Designing a minibinder against archease

The target is archease, a tRNA m5C methyltransferase chaperone from a Thermoplasmata archaeon.

Target sequence: MGIWATGGTPAELFEALGLGLFALQTDLRRVEAREERALSATGVDPISLTVAYLNQLLLLQTVEGFLVRSIEARPIGRPPTGVLASVSGEKYDPARHHLRIEVKAITLHDLVIDLERGRARVIVDI

Starting binder, 84 residues: DELVARVKPRVEAKAKELGRKVIVEVRQLGKFLFVFLYPDDDDDDYDYEYTEEDNEFVQAILAAIAPIIREFGAVPIVKLLSHN

Backbone model:
Amino acid sequence: MGIWATGGTPAELFEALGLGLFALQTDLRRVEAREERALSATGVDPISLTVAYLNQLLLLQTVEGFLVRSIEARPIGRPPTGVLASVSGEKYDPARHHLRIEVKAITLHDLVIDLERGRARVIVDI
Amino acid sequence: DELVARVKPRVEAKAKELGRKVIVEVRQLGKFLFVFLYPDDDDDDYDYEYTEEDNEFVQAILAAIAPIIREFGAVPIVKLLSHN
């Protein structure tokens, strides 16, 4: 499964990619912003940074059962070698949420991260 | 919503023009606009690999909705669902 995102800034691009990851799993409109989490990621290039960032988000779900409603991302550096993210959401509640598709992994297959043009493509394993 | 109502037919028309058989869902969350594309003709029994034709298709979709996206100030996310 592929996710293509565009954004006017690196922050919007990271936010769009992260929300795209969670929108596959459940209807985000049913997720309430009850709790906040902070995460960070680093990478030597845009591809490694993006993979690390998305993996941190995926860990929230896999370790805590946390579903993301919104993301505020702060890229660090020019070009970015880090990102700080504040995520809001809530833990999975089977009475209110239906998981549609489980994302198993972020793949490196045909990964495109073009921060100057604000374009990205990520292939995930489901 | 007006954005969703404008985008969905444009995506469907472009997919038909390009001969791609997809089911289109469009959803909005704040400034983010999600376009889900479910290929109708994929075979679930085989490994499906992402192709350059898939990328060209998605880029054509993005180009087709770009004027609407700019008008509303939205951030588009296109998702092509496959089993790869």

Every structure here is computed, and every binding outcome is inferred from those models, with nothing measured.

Do Y50->M, D54->W and V58->I give the binder better affinity than the starting design has? Prediction: no, about equal affinity. Binder Y50 rests against target W4 and I123, while methionine finds no lasting partner. Tryptophan at 54 also makes no stable contact, and I58 meets target W4 as valine did. New contacts elsewhere, including a hydrogen bond from binder Y38 to target R100, may offset the loss. The starting design remains the incumbent, the best so far.

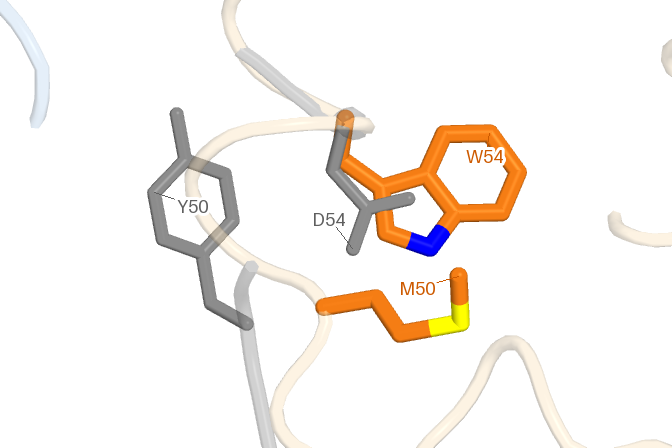
Y50->M and D54->W, with the old binder overlaid on the new pose; close-ups show old side chains in gray, new ones in orange and target residues in blue, though none is near enough to draw here. Dashes in these pictures mark polar contacts in a single prediction; only those that persist from model to model count as bonds in the text.

Which way do R27->E and K79->L shift affinity? Prediction: upward, by a large margin. On the binder's first strand, R27 sits near two other positive charges, target R29 and R100. Glutamate forms salt bridges with both, although it lies near target D27. On the third strand, leucine gives up lysine's hydrogen bond to the target G20 backbone and nestles against target I3, G20 and L24, a patch that should welcome an uncharged side chain. Either mutation could supply the gain, and both enter the new incumbent.

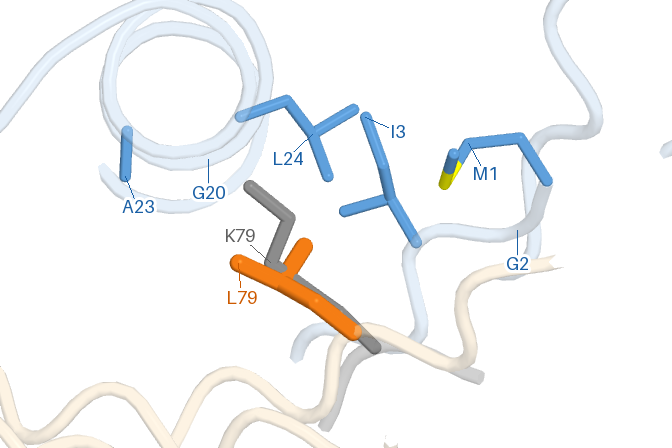
K79->L beside target I3, G20, A23 and L24.

What is the expected binding outcome of L81->E? Prediction: probably unchanged binding. In the loop after the binder's third strand, leucine touches target M1 and L24, and glutamate keeps only M1. That suggests the L24 contact adds little from this position. The incumbent stays.

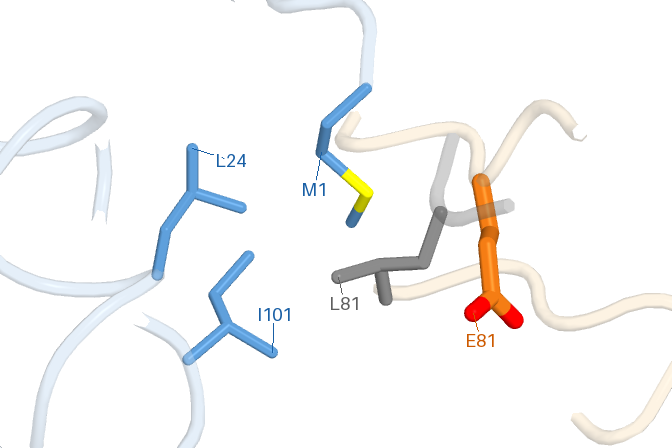
L81->E with target M1, L24 and I101.

Do V78->E, L79->F and L81->A improve on the incumbent's affinity? Prediction: no, it is about equal. Binder position 78 bonds to target W4 backbone to backbone, which glutamate does as valine did. F79 covers the same target I3, G20 and L24 as leucine, so the patch seems to have room for a ring. A81 loses target L24, which binder F36 now reaches. None of the three is kept.

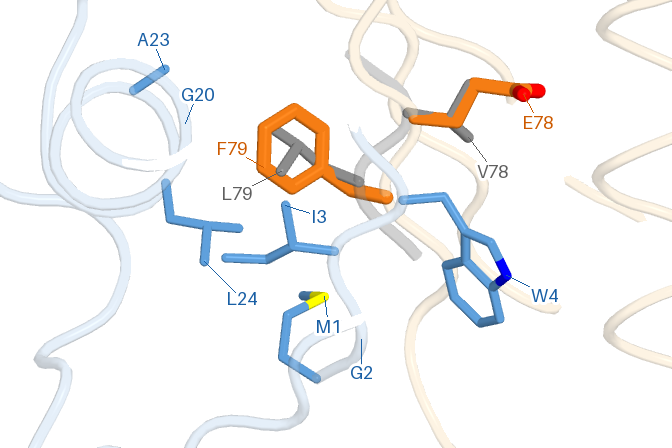
L79->F and V78->E near target I3, W4, G20 and L24.

In which direction do Y50->F and E52->F move affinity? Prediction: neither; affinity is likely unchanged. In the incumbent, binder Y50 touches target W4, H109, D110, R121 and I123, and hydrogen bonds to R121. Phenylalanine lacks the hydroxyl and retains just W4 and I123. Binder E52 only grazes target R121, and F52 finds no partner. The polar contacts of Y50 look dispensable here, though a new salt bridge from binder K31 to target E15 may compensate. The incumbent holds.

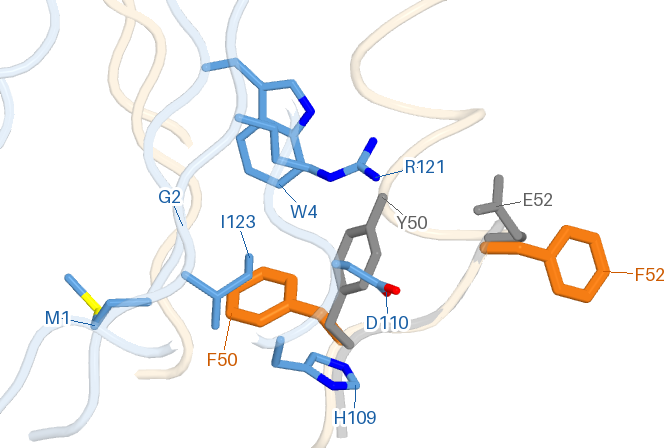
Y50->F and E52->F around target W4, H109, D110, R121 and I123.

What should we expect from L79->I and N84->V? Prediction: probably diminished binding. Isoleucine meets target I3, G20 and L24, just as leucine does. At the binder's C-terminus, N84 brushes target I126, while valine makes no lasting contact. Such small differences do not readily explain the drop, and the pair is discarded.

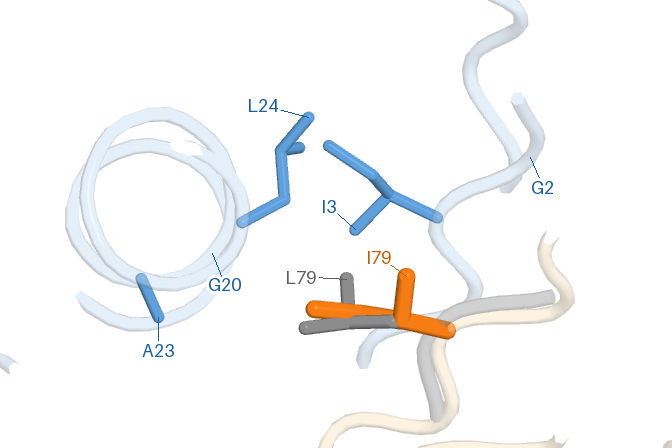
L79->I facing target I3, G20, A23 and L24.

Does L79->I alone give better affinity than the incumbent has? Prediction: yes, better affinity. This time isoleucine trades leucine's contacts with target I3, G20 and L24 for a backbone hydrogen bond to target W4. The strand pairing shifts, with binder I77 replacing P76 as the backbone partner of target T6. Binder K31 also gains a salt bridge to target E15, while binder E27 loses its bridge to target R100. Isoleucine's preference for strands may help, although it did not produce this W4 bond alongside N84->V. That comparison points to V84 as the previous design's liability. L79->I is carried forward.

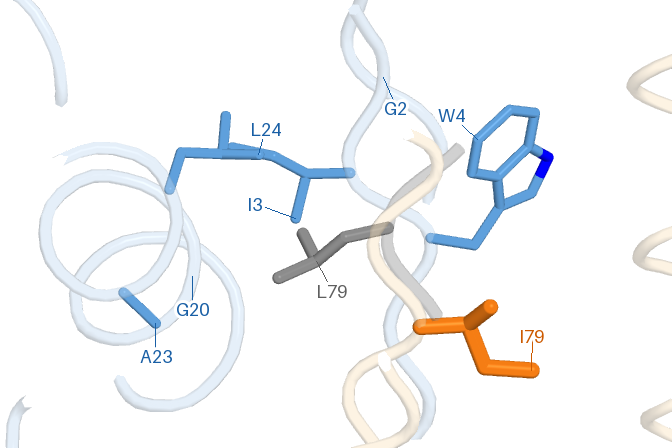
L79->I by itself, with target I3, W4, G20 and L24.

Which way does S82->P push affinity? Prediction: downward; affinity likely drops. In the binder's final loop, serine touches target M1, and proline adds target I126. Further off, however, binder K31 loses its bridge to target E15, and binder Y50 loses target H109 and a hydrogen bond to target D110. Other contacts appear, so the balance is hard to read, but the rigid proline may unsettle this pose. The incumbent keeps its serine.

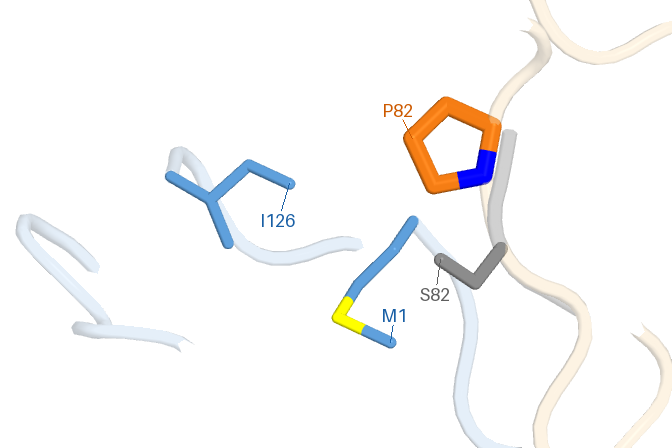
S82->P near target M1 and I126, with the old binder overlaid on the new pose.

What is the expected outcome of combining I69->G, I79->L and S82->P? Prediction: probably improved binding. Position 69, in the binder's second helix, has no lasting target contact before or after. L79 gives up the backbone bond to target W4 and settles among target I3, G20, A23 and L24. P82 now reaches target I101 as well as M1 and I126, and binder E27 regains its bridge to target R100. Leucine at 79 and proline at 82 have each come off worse in a single comparison, so the gain seems to depend on the combination, possibly with an indirect effect of G69. All three enter the new incumbent.

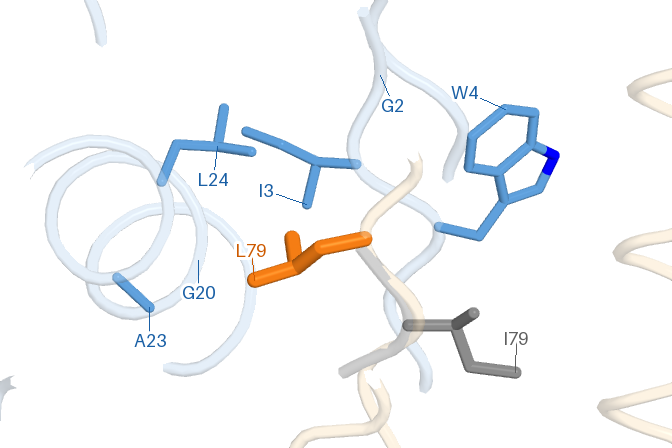
I79->L among target I3, W4, G20, A23 and L24.

Do F34->G, F36->I and V78->L raise affinity above the incumbent's? Prediction: no, poorer affinity. On the binder's second strand, F34 covers target L19, A23 and L28, and glycine loses all three. Binder F36 lies against target A23 and R100, whereas isoleucine only skims R100. L78 keeps the backbone bond and adds contact with target W4. Stripping two rings from a largely hydrophobic surface is the likeliest cost, though neither is tested alone. The mutations are dropped.

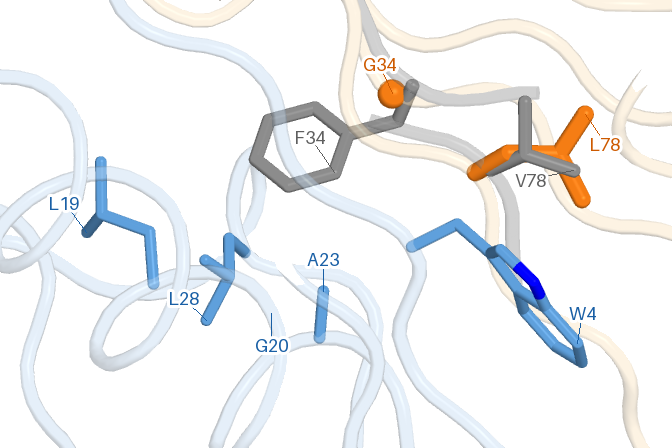
V78->L and F34->G with target W4, L19, A23 and L28.

In which direction does K31->F shift affinity? Prediction: downward. From the loop between the binder's first two strands, lysine lies along target E12 and forms a salt bridge with it. Phenylalanine holds no target contact, and binder V75 loses E12 too. With target E15 also close, this acidic spot appears to favor a positive charge over a neutral ring. K31 stays.

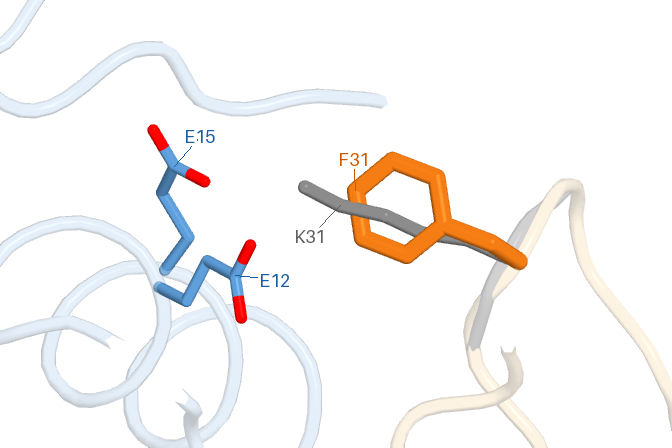
K31->F beside target E12 and E15.

How is binding expected to respond to F36->Y, Y50->Q and P76->V? Prediction: it probably weakens. Y36 keeps target A23 but loses target R100, as does binder E27. Q50 retains target W4 and I123 while losing H109 and the hydrogen bond to D110. V76 preserves proline's backbone bonds to target T6. Earlier designs tolerate replacing Y50, so its lost contacts are not an obvious culprit, and the losses at R100 may contribute. The incumbent is retained.

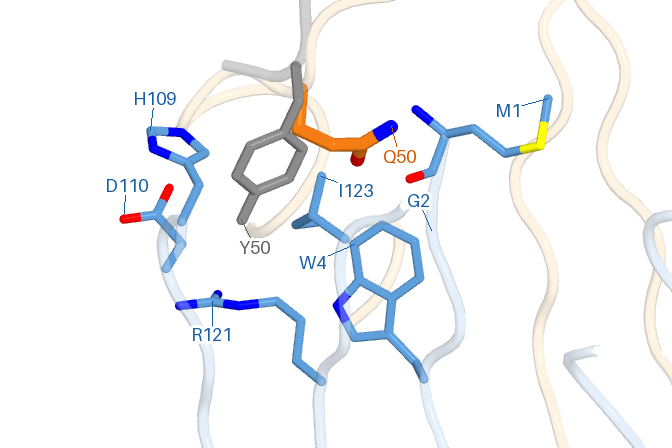
Y50->Q near target W4, H109, D110 and I123.

Do N55->D, V75->P and L79->V give better affinity than the incumbent has? Prediction: no, poorer affinity. On the binder's second helix, D55 keeps the hydrogen bond to target W4 and exchanges the one to target R121 for a salt bridge. Binder V75 rests on target E12, but proline only grazes target T6, G7 and E12. The shorter V79 retains just target L24 out of leucine's four partners. Looser packing along the third strand plausibly outweighs the new charge pair, but the effects cannot be separated. None is adopted.

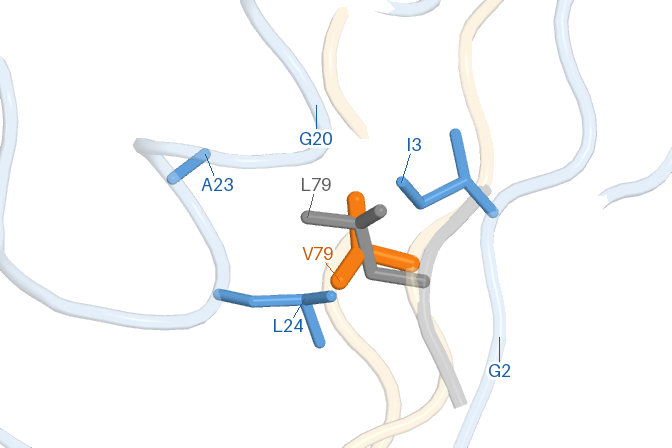
L79->V facing target I3, G20, A23 and L24.

Which way do E27->T and I77->M move affinity? Prediction: neither way; it likely stays level. Threonine still touches target R29 but gives up both salt bridges, along with the like-charge approach to target D27. Binder E25 takes over the bridge to target R100, and M77 adds target A5 to isoleucine's contact with target A16. These gains may cover the loss, suggesting that the negative charge need not sit at 27. The incumbent stands.

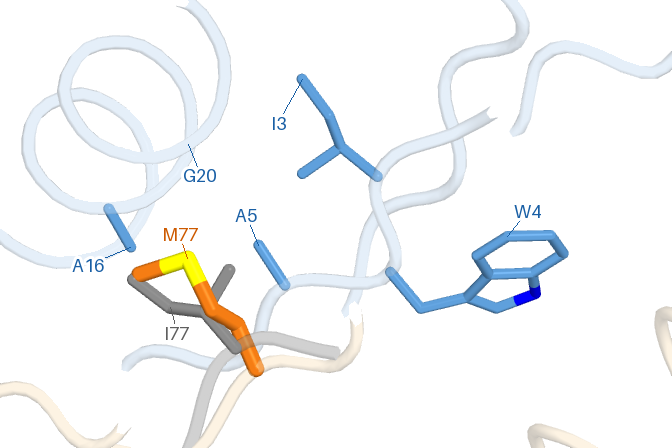
I77->M next to target A5 and A16.

What is the expected binding outcome of P82->G? Prediction: probably diminished binding. The incumbent's proline fits against target M1, I101 and I126, while glycine makes only glancing contact with M1. Lost nonpolar contact and a floppier loop could both contribute. Proline seems useful in this setting, even though it hurt in the I79 design, where it did not reach I101. P82 stays.

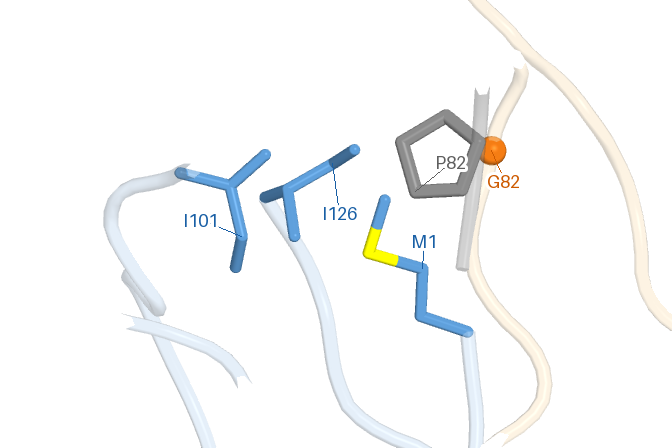
P82->G with target M1, I101 and I126.

Do L29->P, L62->F and P82->E improve affinity over the incumbent? Prediction: no, far poorer affinity. Binder L29 leans on target L28 and R69; proline touches target L28 and R29 and bonds to R69 through its backbone. F62, on the binder's second helix, turns slight contacts into firm ones with target W4, A5 and T6. E82 keeps only target M1, and binder Y50 loses target H109 and D110. Proline may strain the first strand, phenylalanine may crowd the strand pairing, and glutamate seems ill suited to the nonpolar site at 82, but no single cause is isolated. All three are rejected.

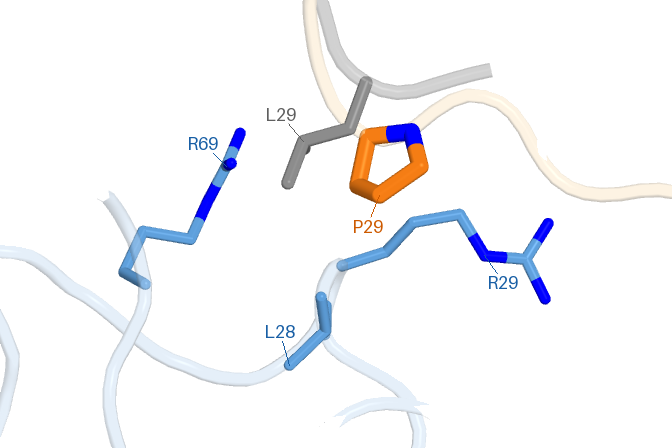
L29->P beside target L28, R29 and R69.

The best design overall is the one produced by I69->G, I79->L and S82->P. It differs from the start by R27->E, I69->G, K79->L and S82->P, and is predicted to bind far better.

Final sequence: DELVARVKPRVEAKAKELGRKVIVEVEQLGKFLFVFLYPDDDDDDYDYEYTEEDNEFVQAILAAIAPIGREFGAVPIVLLLPHN

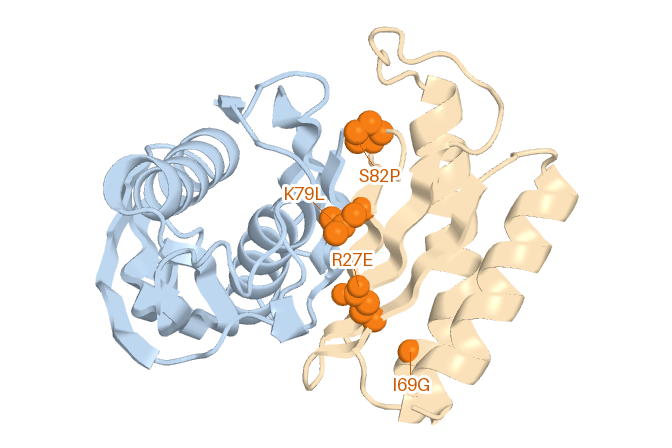
The final complex, with the target in pale blue, the binder in pale orange and side chains that differ from the start as orange spheres.

The predictions favor a binder that pairs with the target's first strand, through backbone bonds from binder P76, V78 and L80 to target T6, W4 and G2. Binder Y50, N55 and V58 gather around target W4, though position 50 allows some variation. Position 79 is best served by a sizeable hydrophobic side chain, with leucine or isoleucine preferred according to context. Aromatic rings at binder 34 and 36, alongside F32 and L29, cover the surface formed by target A16, L19, A23 and L28. Proline at 82 is favored when it can reach target M1, I101 and I126, while position 81 is forgiving.

For charge, the models favor a positive residue at binder 31 facing target E12, and an acidic one at 27 or nearby facing target R29 and R100. They argue against a neutral ring at 31, glycine in place of the well-seated P82, and valine at 84. With less certainty, since these changes come in groups, they also disfavor arginine at 27, lysine or valine at 79, shrinking the rings at 34 and 36, and new prolines at 29 or 75.